# A nanobody against a YCII-related protein

The target was a YCII-related domain-containing protein from Alcanivoracaceae, possibly one domain of a longer chain.

Target sequence: MKYLCLVYIDEQRLAALPRQALDRLAADSAAYDSALQQRHCVLDARCLRSAQLATTVRPGHPDANVPLITDGPYADTSEQLSGYMLIEAGDLDQAIRIAAQIPAGALGCVEIRPLGP

The starting design was a 124-residue nanobody (VHH), which the modelling could not place on the target with confidence.

Starting sequence: QVQLQESGGGLVQAGGSLKLSCTASGLRDNVRFMGWFRQIARKKREFVASIRIRSGTTNYLDSVKGRFIISRDDAKNTLYLQMNSLKPEDTAVYYCAAEFSLWSSSFGFNLLYWGQGTQVTVSS

Folding the sequences together gives this model.
């Protein structure tokens, strides 16, 4: 079964980390990526650029049928979508185990969404 | 700690030129992009130009293409924006930005650091 893992990170907390903590996070992340590649359970994964570079589009406008375009992410929250990972897992419990080991977890969360039929 | 400091802003007549500089300190080895953004009064920050550090590939906002030239001096760790044929519509605060990735793998996150901005004012 396919699950989309949505990785949310507080970019201010990440940017405030001392260099040594950033280096440990990078090393732990590289190690986990290698382990997941050996398991062949990752179908696709990408990191996203800063949420400050996002554009939000609302296609319809009631009065003029013109899209509303605003800068920034649609949600004004401290934790912002920073990446995704599409995985193949036997069940939700396995997907949770994979997501729980993502090293950036202390800086945000991972939202697991099953793919639709 | 990453620090970006812009200079070279000022007042210039329409049709004139300015060259912005951004000196960087504390950059990590995995800097992917550097670039320029601008904020026009009461509007949101918009992309102007970027350069990919490894390849030198540049990208520009359509309205500045052919007038603005981004470049970088690796030895001085300095990013430049040559702004030619300036128009009143180019009046804005210009920000230097640097983006790096902590990972080069499928688990990545990108950090975007900003300078304090430099005012460019183009008079008629």
């Amino acid at each position: 079964m396919k699950y989309l893992c949505l990785v949310y990170i507080d970019e201010q907390r990440l940017a405030a980390l001392p260099r040594q903590a950033l280096d440990r996070l990078a090393a732990d992340s590289a190690a986990y990526d290698s382990a997941l590649q050996q398991r062949h359970c990752v179908l696709d994964a990408r990191c996203l650029r800063s949420a400050q570079l996002a554009t939000t589009v609302r296609p319809g406008h009631p009065d003029a049928n013109v899209p509303l375009i605003t800068d920034g992410p649609y949600a004004d929250t401290s934790e912002q979508l920073s990446g995704y990972m599409l995985i193949e897992a036997g069940d939700l419990d396995q997907a949770i185990r994979i997501a729980a080991q993502i090293p950036a977890g202390a800086l945000g969360c991972v939202e697991i969404r099953p793919l639709g039929p | 700690q990453v620090q970006l400091q812009e200079s070279g802003g000022g007042l210039v007549q329409a049709g004139g030129s300015l060259k912005l500089s951004c000196t960087a300190s504390g950059l990590r080895d995995n800097v992917r992009f550097m670039g320029w953004f601008r904020q026009i009064a009461r509007k949101k920050r918009e992309f102007v130009a970027s350069i990919r550090i490894r390849s030198g590939t540049t990208n520009y906002l359509d309205s500045v293409k052919g007038r603005f030239i981004i470049s970088r001096d690796d030895a001085k760790n300095t990013l430049y924006l040559q702004m030619n044929s300036l128009k009143p519509e180019d009046t804005a605060v210009y920000y230097c930005a640097a983006e790096f990735s902590l990972w080069s793998s499928s688990f990545g996150f990108n950090l975007l650091y900003w300078g304090q901005g430099t005012q460019v004012t183009v008079s008629s």

All structures and outcomes here were computed, not measured. Each candidate was compared with the parent sequence, the best design up to that point. Residues are numbered sequentially along each chain, not by an antibody scheme, and mutations always refer to the binder.

## The CDR3 loop

The first candidate, Phe107His/Leu112Tyr, changed two hydrophobic CDR3 residues that had no reliable contacts. It came out behind in the prediction. Its placement stayed uncertain, so no contact could explain the loss.

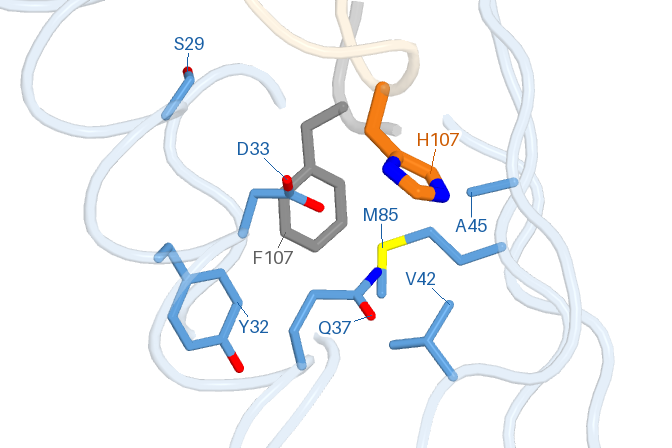
Phe107His near target Tyr32, Asp33 and Met85, with the old side chain gray, the new one orange and target residues blue. These views use one predicted model apiece and draw its polar contacts as dashes; some don't hold up in repeat predictions, and the text doesn't count them.

Gly108Lys/Asn110Trp put large side chains at two more positions without known partners. This also fell behind, and neither new residue found a dependable place.

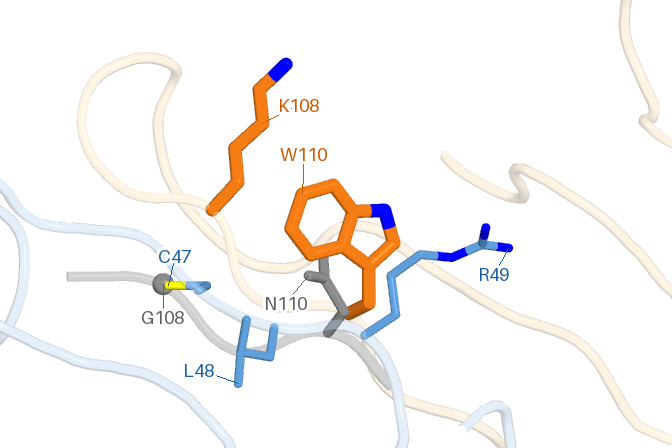
Gly108Lys and Asn110Trp with target Cys47, Leu48 and Arg49.

Trp103Phe/Leu112Ser shrank two residues whose contacts were likewise undefined. The parent sequence stayed ahead, and the binder's position remained unresolved.

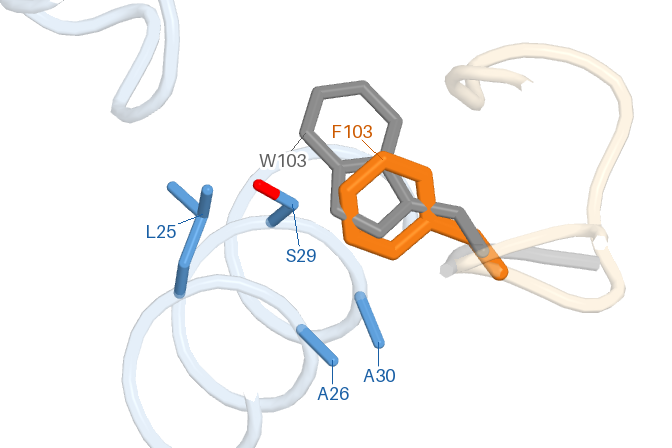
Trp103Phe with target Leu25, Ala26, Ser29 and Ala30.

Gly108Thr/Phe109Tyr added a hydroxyl-bearing side chain at each of two neighboring positions, neither with an established contact. The prediction put it behind, again without a trustworthy structure to show why.

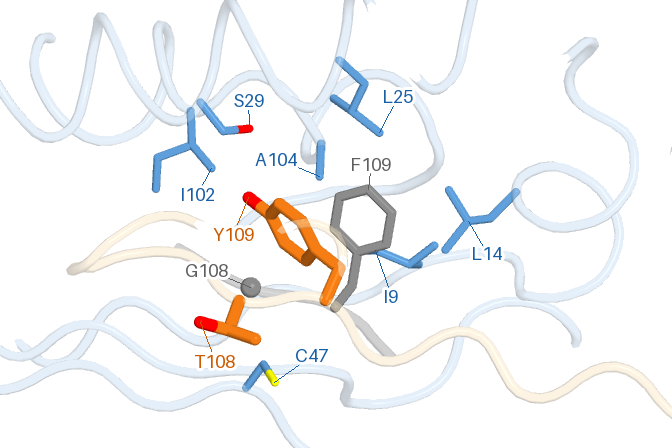
Gly108Thr and Phe109Tyr with target Leu14, Leu25, Ser29 and Cys47.

Glu99Trp/Phe107His paired the earlier histidine with the removal of an acid that had no assigned partner. It trailed the parent sequence and did not settle on the target. Histidine at 107 had now lost twice, though never alone.

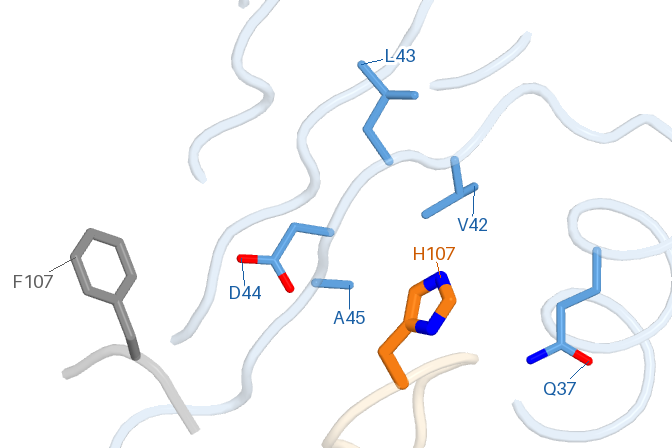
Phe107His near target Gln37, Val42 and Ala45, with the old binder laid onto the new pose.

Gly108Arg/Asn110Thr returned to the still unplaced glycine and asparagine. It finished behind, with the docking no clearer.

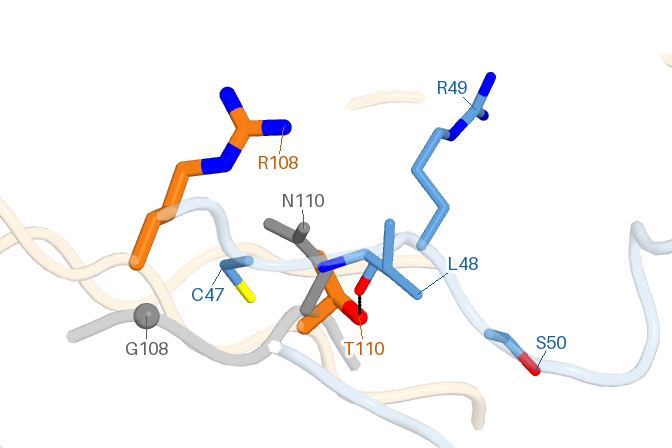
Gly108Arg and Asn110Thr with target Cys47, Leu48, Arg49 and Ser50.

Leu102Arg/Gly108Tyr replaced a leucine, also without known contacts, along with the glycine. This candidate came out behind too, its position still in doubt. Every replacement of Gly108 had lost, perhaps because the loop needed glycine's flexibility, but each had come with a second mutation.

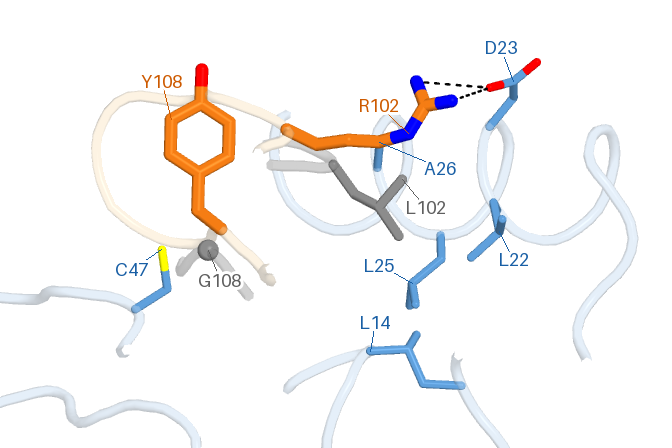
Leu102Arg and Gly108Tyr with target Leu14, Leu22, Asp23 and Ala26.

Phe107Leu changed only the unplaced phenylalanine. It came out ahead in the prediction and became the parent sequence. The binder now had a credible position, with Leu107 against Tyr32 and Asp33 on a target helix. A branched aliphatic side chain probably fitted there better than a flat ring, which would also agree with the histidine results.

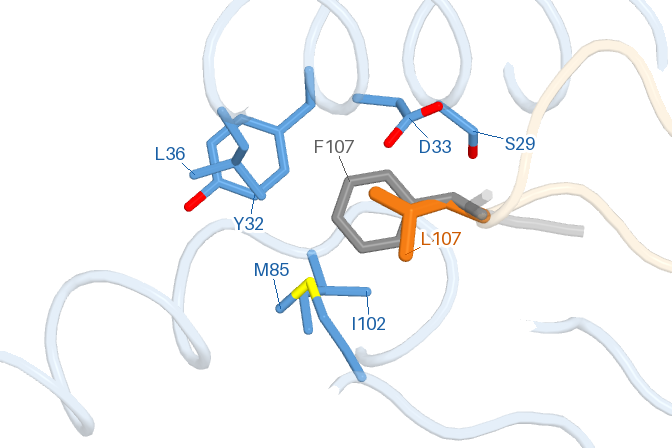
Phe107Leu with target Ser29, Tyr32, Asp33 and Leu36.

## CDR2 and the later part of CDR3

Arg52Asp/Leu111Arg reversed a CDR2 charge that lay close to the target's Arg49, and replaced a leucine resting on target Leu14, Ala15 and Leu22. The candidate fell far behind. The binder no longer had a reliable placement. An acid near Arg49 was chemically reasonable, so forcing arginine onto a hydrophobic patch was the likelier cause, although the two were not separated.

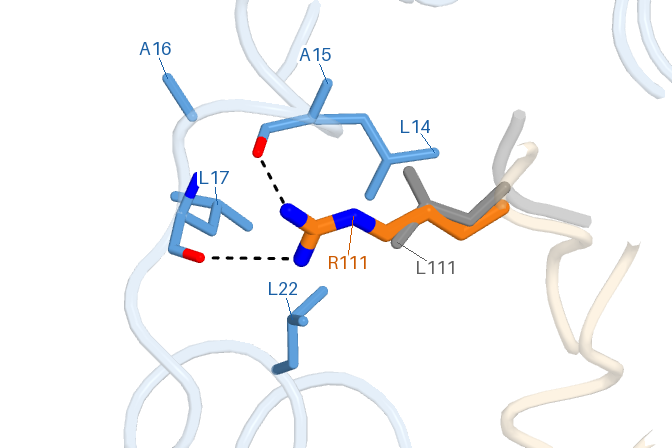
Leu111Arg with target Leu14, Ala15, Leu17 and Leu22.

Ser106Arg/Leu111Val altered the same leucine and a serine that lay against target Ala45, hydrogen-bonding to its backbone and pairing main chains with target Cys47. The pair came out ahead and was carried forward. Arg106 formed a salt bridge with target Asp33 and lay along Gln37, Val42 and Ala45, while Val111 kept Leu14 and Ala15 but let go of Leu22. The binder's Glu99 gained a hydrogen bond to the backbone of target Ser50, and its Lys44 lost one to the backbone of target Pro73. The salt bridge was a plausible source of the gain, but neither mutation was tested alone.

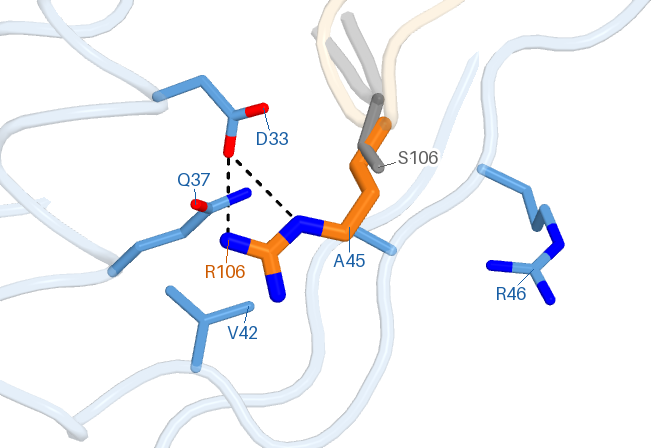
Ser106Arg with target Asp33, Gln37, Val42 and Ala45.

Leu112Met changed a residue that touched target Ser50 and Gln52. The prediction put it ahead, making it the new parent sequence. Met112 kept Ser50 and reached Leu53 in place of Gln52. Elsewhere, the backbone of Arg106 hydrogen-bonded to target Asp33, and Leu107 met target Ser29. Methionine's longer, flexible chain may have reached the hydrophobic Leu53 more easily.

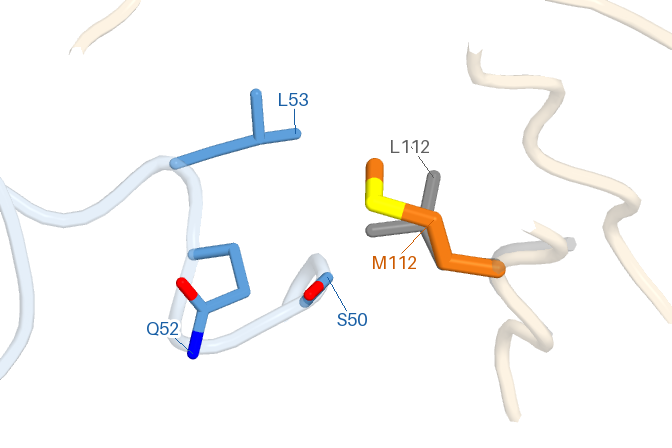
Leu112Met with target Ser50, Gln52 and Leu53.

Asn110Tyr replaced a residue that hydrogen-bonded to the backbone of target Leu48 and leaned on Arg49. It came out about level and was not kept. The ring spread across target Cys47, Leu48 and Arg49, but the asparagine's hydrogen bond disappeared, as did that between Glu99 and target Ser50. Broader packing may simply have offset the lost polar contacts.

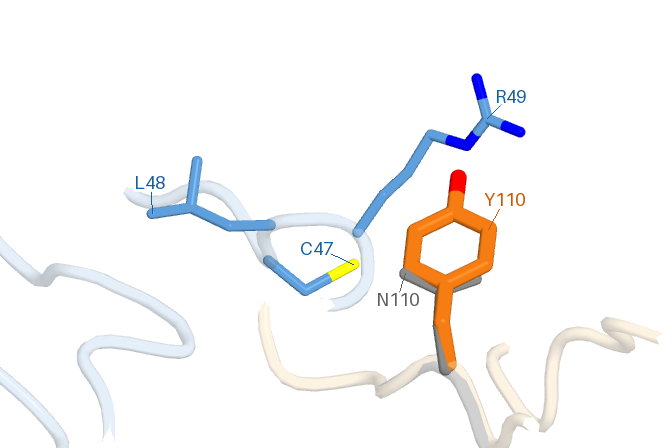
Asn110Tyr with target Cys47, Leu48 and Arg49.

## Contacts across the three CDRs

Arg28His/Val111Thr changed a CDR1 arginine that formed a salt bridge with target Asp23 while lying against the like-charged Arg19, and the valine on target Leu14 and Ala15. It came out behind. His28 hydrogen-bonded to Arg19 and Asp23, and Thr111 kept the valine's contacts while adding a hydrogen bond to the backbone of target Glu11. However, the binder's Phe33 moved from target Leu53 to Arg49, Met112 also left Leu53, and Leu107 left target Ser29. The new hydrogen bonds apparently did not repay the lost salt bridge and packing, though either mutation could have been responsible.

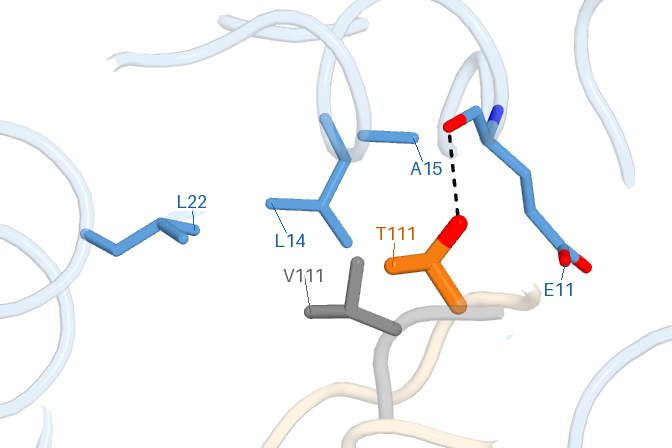
Val111Thr with target Glu11, Leu14, Ala15 and Leu22.

Arg52Glu/Asn110Tyr combined the tyrosine with a charge reversal in CDR2. In the parent sequence, Arg52 had no consistent partner, and Asn110 still held target Leu48 and Arg49. This candidate moved ahead, and both mutations were kept. Glu52 formed a salt bridge with target Arg49, and Tyr110 again covered Cys47 through Arg49. Because the tyrosine alone had made little difference on the same parent sequence, the glutamate probably supplied the gain, possibly with its help. That also pointed toward Arg111, rather than an acid at 52, as the cause of the earlier large loss.

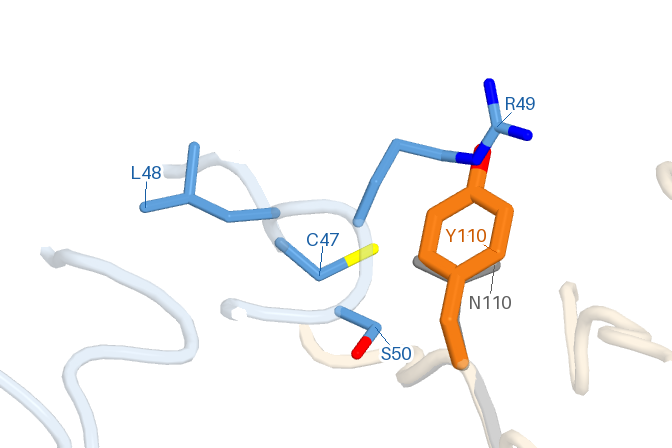
Asn110Tyr with target Cys47, Leu48, Arg49 and Ser50.

Trp103Gly removed a bulky CDR3 side chain that only grazed target Cys47. It came out ahead in the prediction and was retained. Gly103 itself just brushed target Ala26, but its neighbors gained contacts: Ser104 hydrogen-bonded to target Asp33, and Ser105 settled against target Arg46 and paired main chains with Cys47. Leu107 lost its packing against target Ser29. Removing the ring, or adding flexibility, probably let the loop lie better along the target's strand.

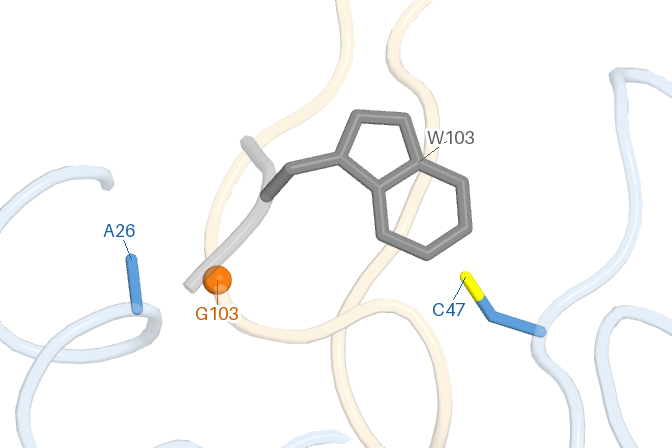
Trp103Gly with target Ala26 and Cys47.

## The assembled interface

The best design carried Arg52Glu/Trp103Gly/Ser106Arg/Phe107Leu/Asn110Tyr/Leu111Val/Leu112Met. It came out far ahead of the starting design, with a confidently predicted interface.

Final sequence: QVQLQESGGGLVQAGGSLKLSCTASGLRDNVRFMGWFRQIARKKREFVASIEIRSGTTNYLDSVKGRFIISRDDAKNTLYLQMNSLKPEDTAVYYCAAEFSLGSSRLGFYVMYWGQGTQVTVSS

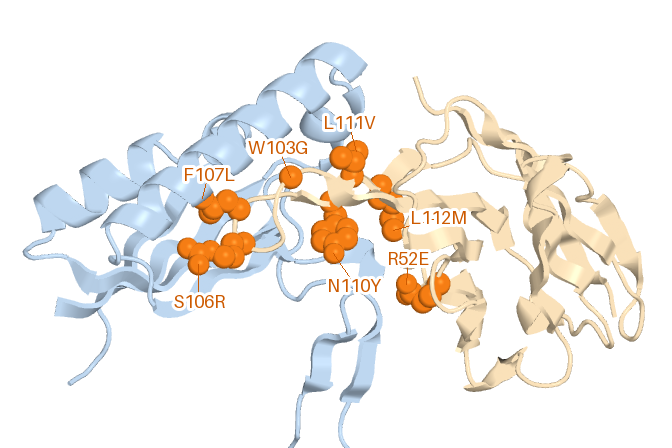
The final complex, with the target pale blue, the binder pale orange and side chains that differ from the start as orange spheres.

## What the target asked of a binder

The predictions favored an interface carried mainly by CDR3, with nonpolar side chains against the target's helices. Leu107, the mutation that first gave a credible placement, sat on Tyr32 and Asp33. Phe109 covered target Leu14, Leu22, Leu25 and Ala26, with Leu102 also on Leu22. Val111 met target Leu14 and Ala15, and Met112 joined the binder's Phe33 on target Leu53.

Around this packing, the favored designs matched the target's charges: Arg106 for Asp33, Arg28 for Asp23, and Glu52 and Glu99 for Arg49. Glycine at 103 appeared to let Ser104 and Ser105 make their hydrogen bonds, while position 110 accepted asparagine or tyrosine about equally.

The predictions argued against tryptophan at 103 and phenylalanine at 107. On the weaker evidence of paired mutations, they also favored keeping Gly108 and Arg28, and avoiding histidine at 107 and polar or charged side chains at 111, especially arginine.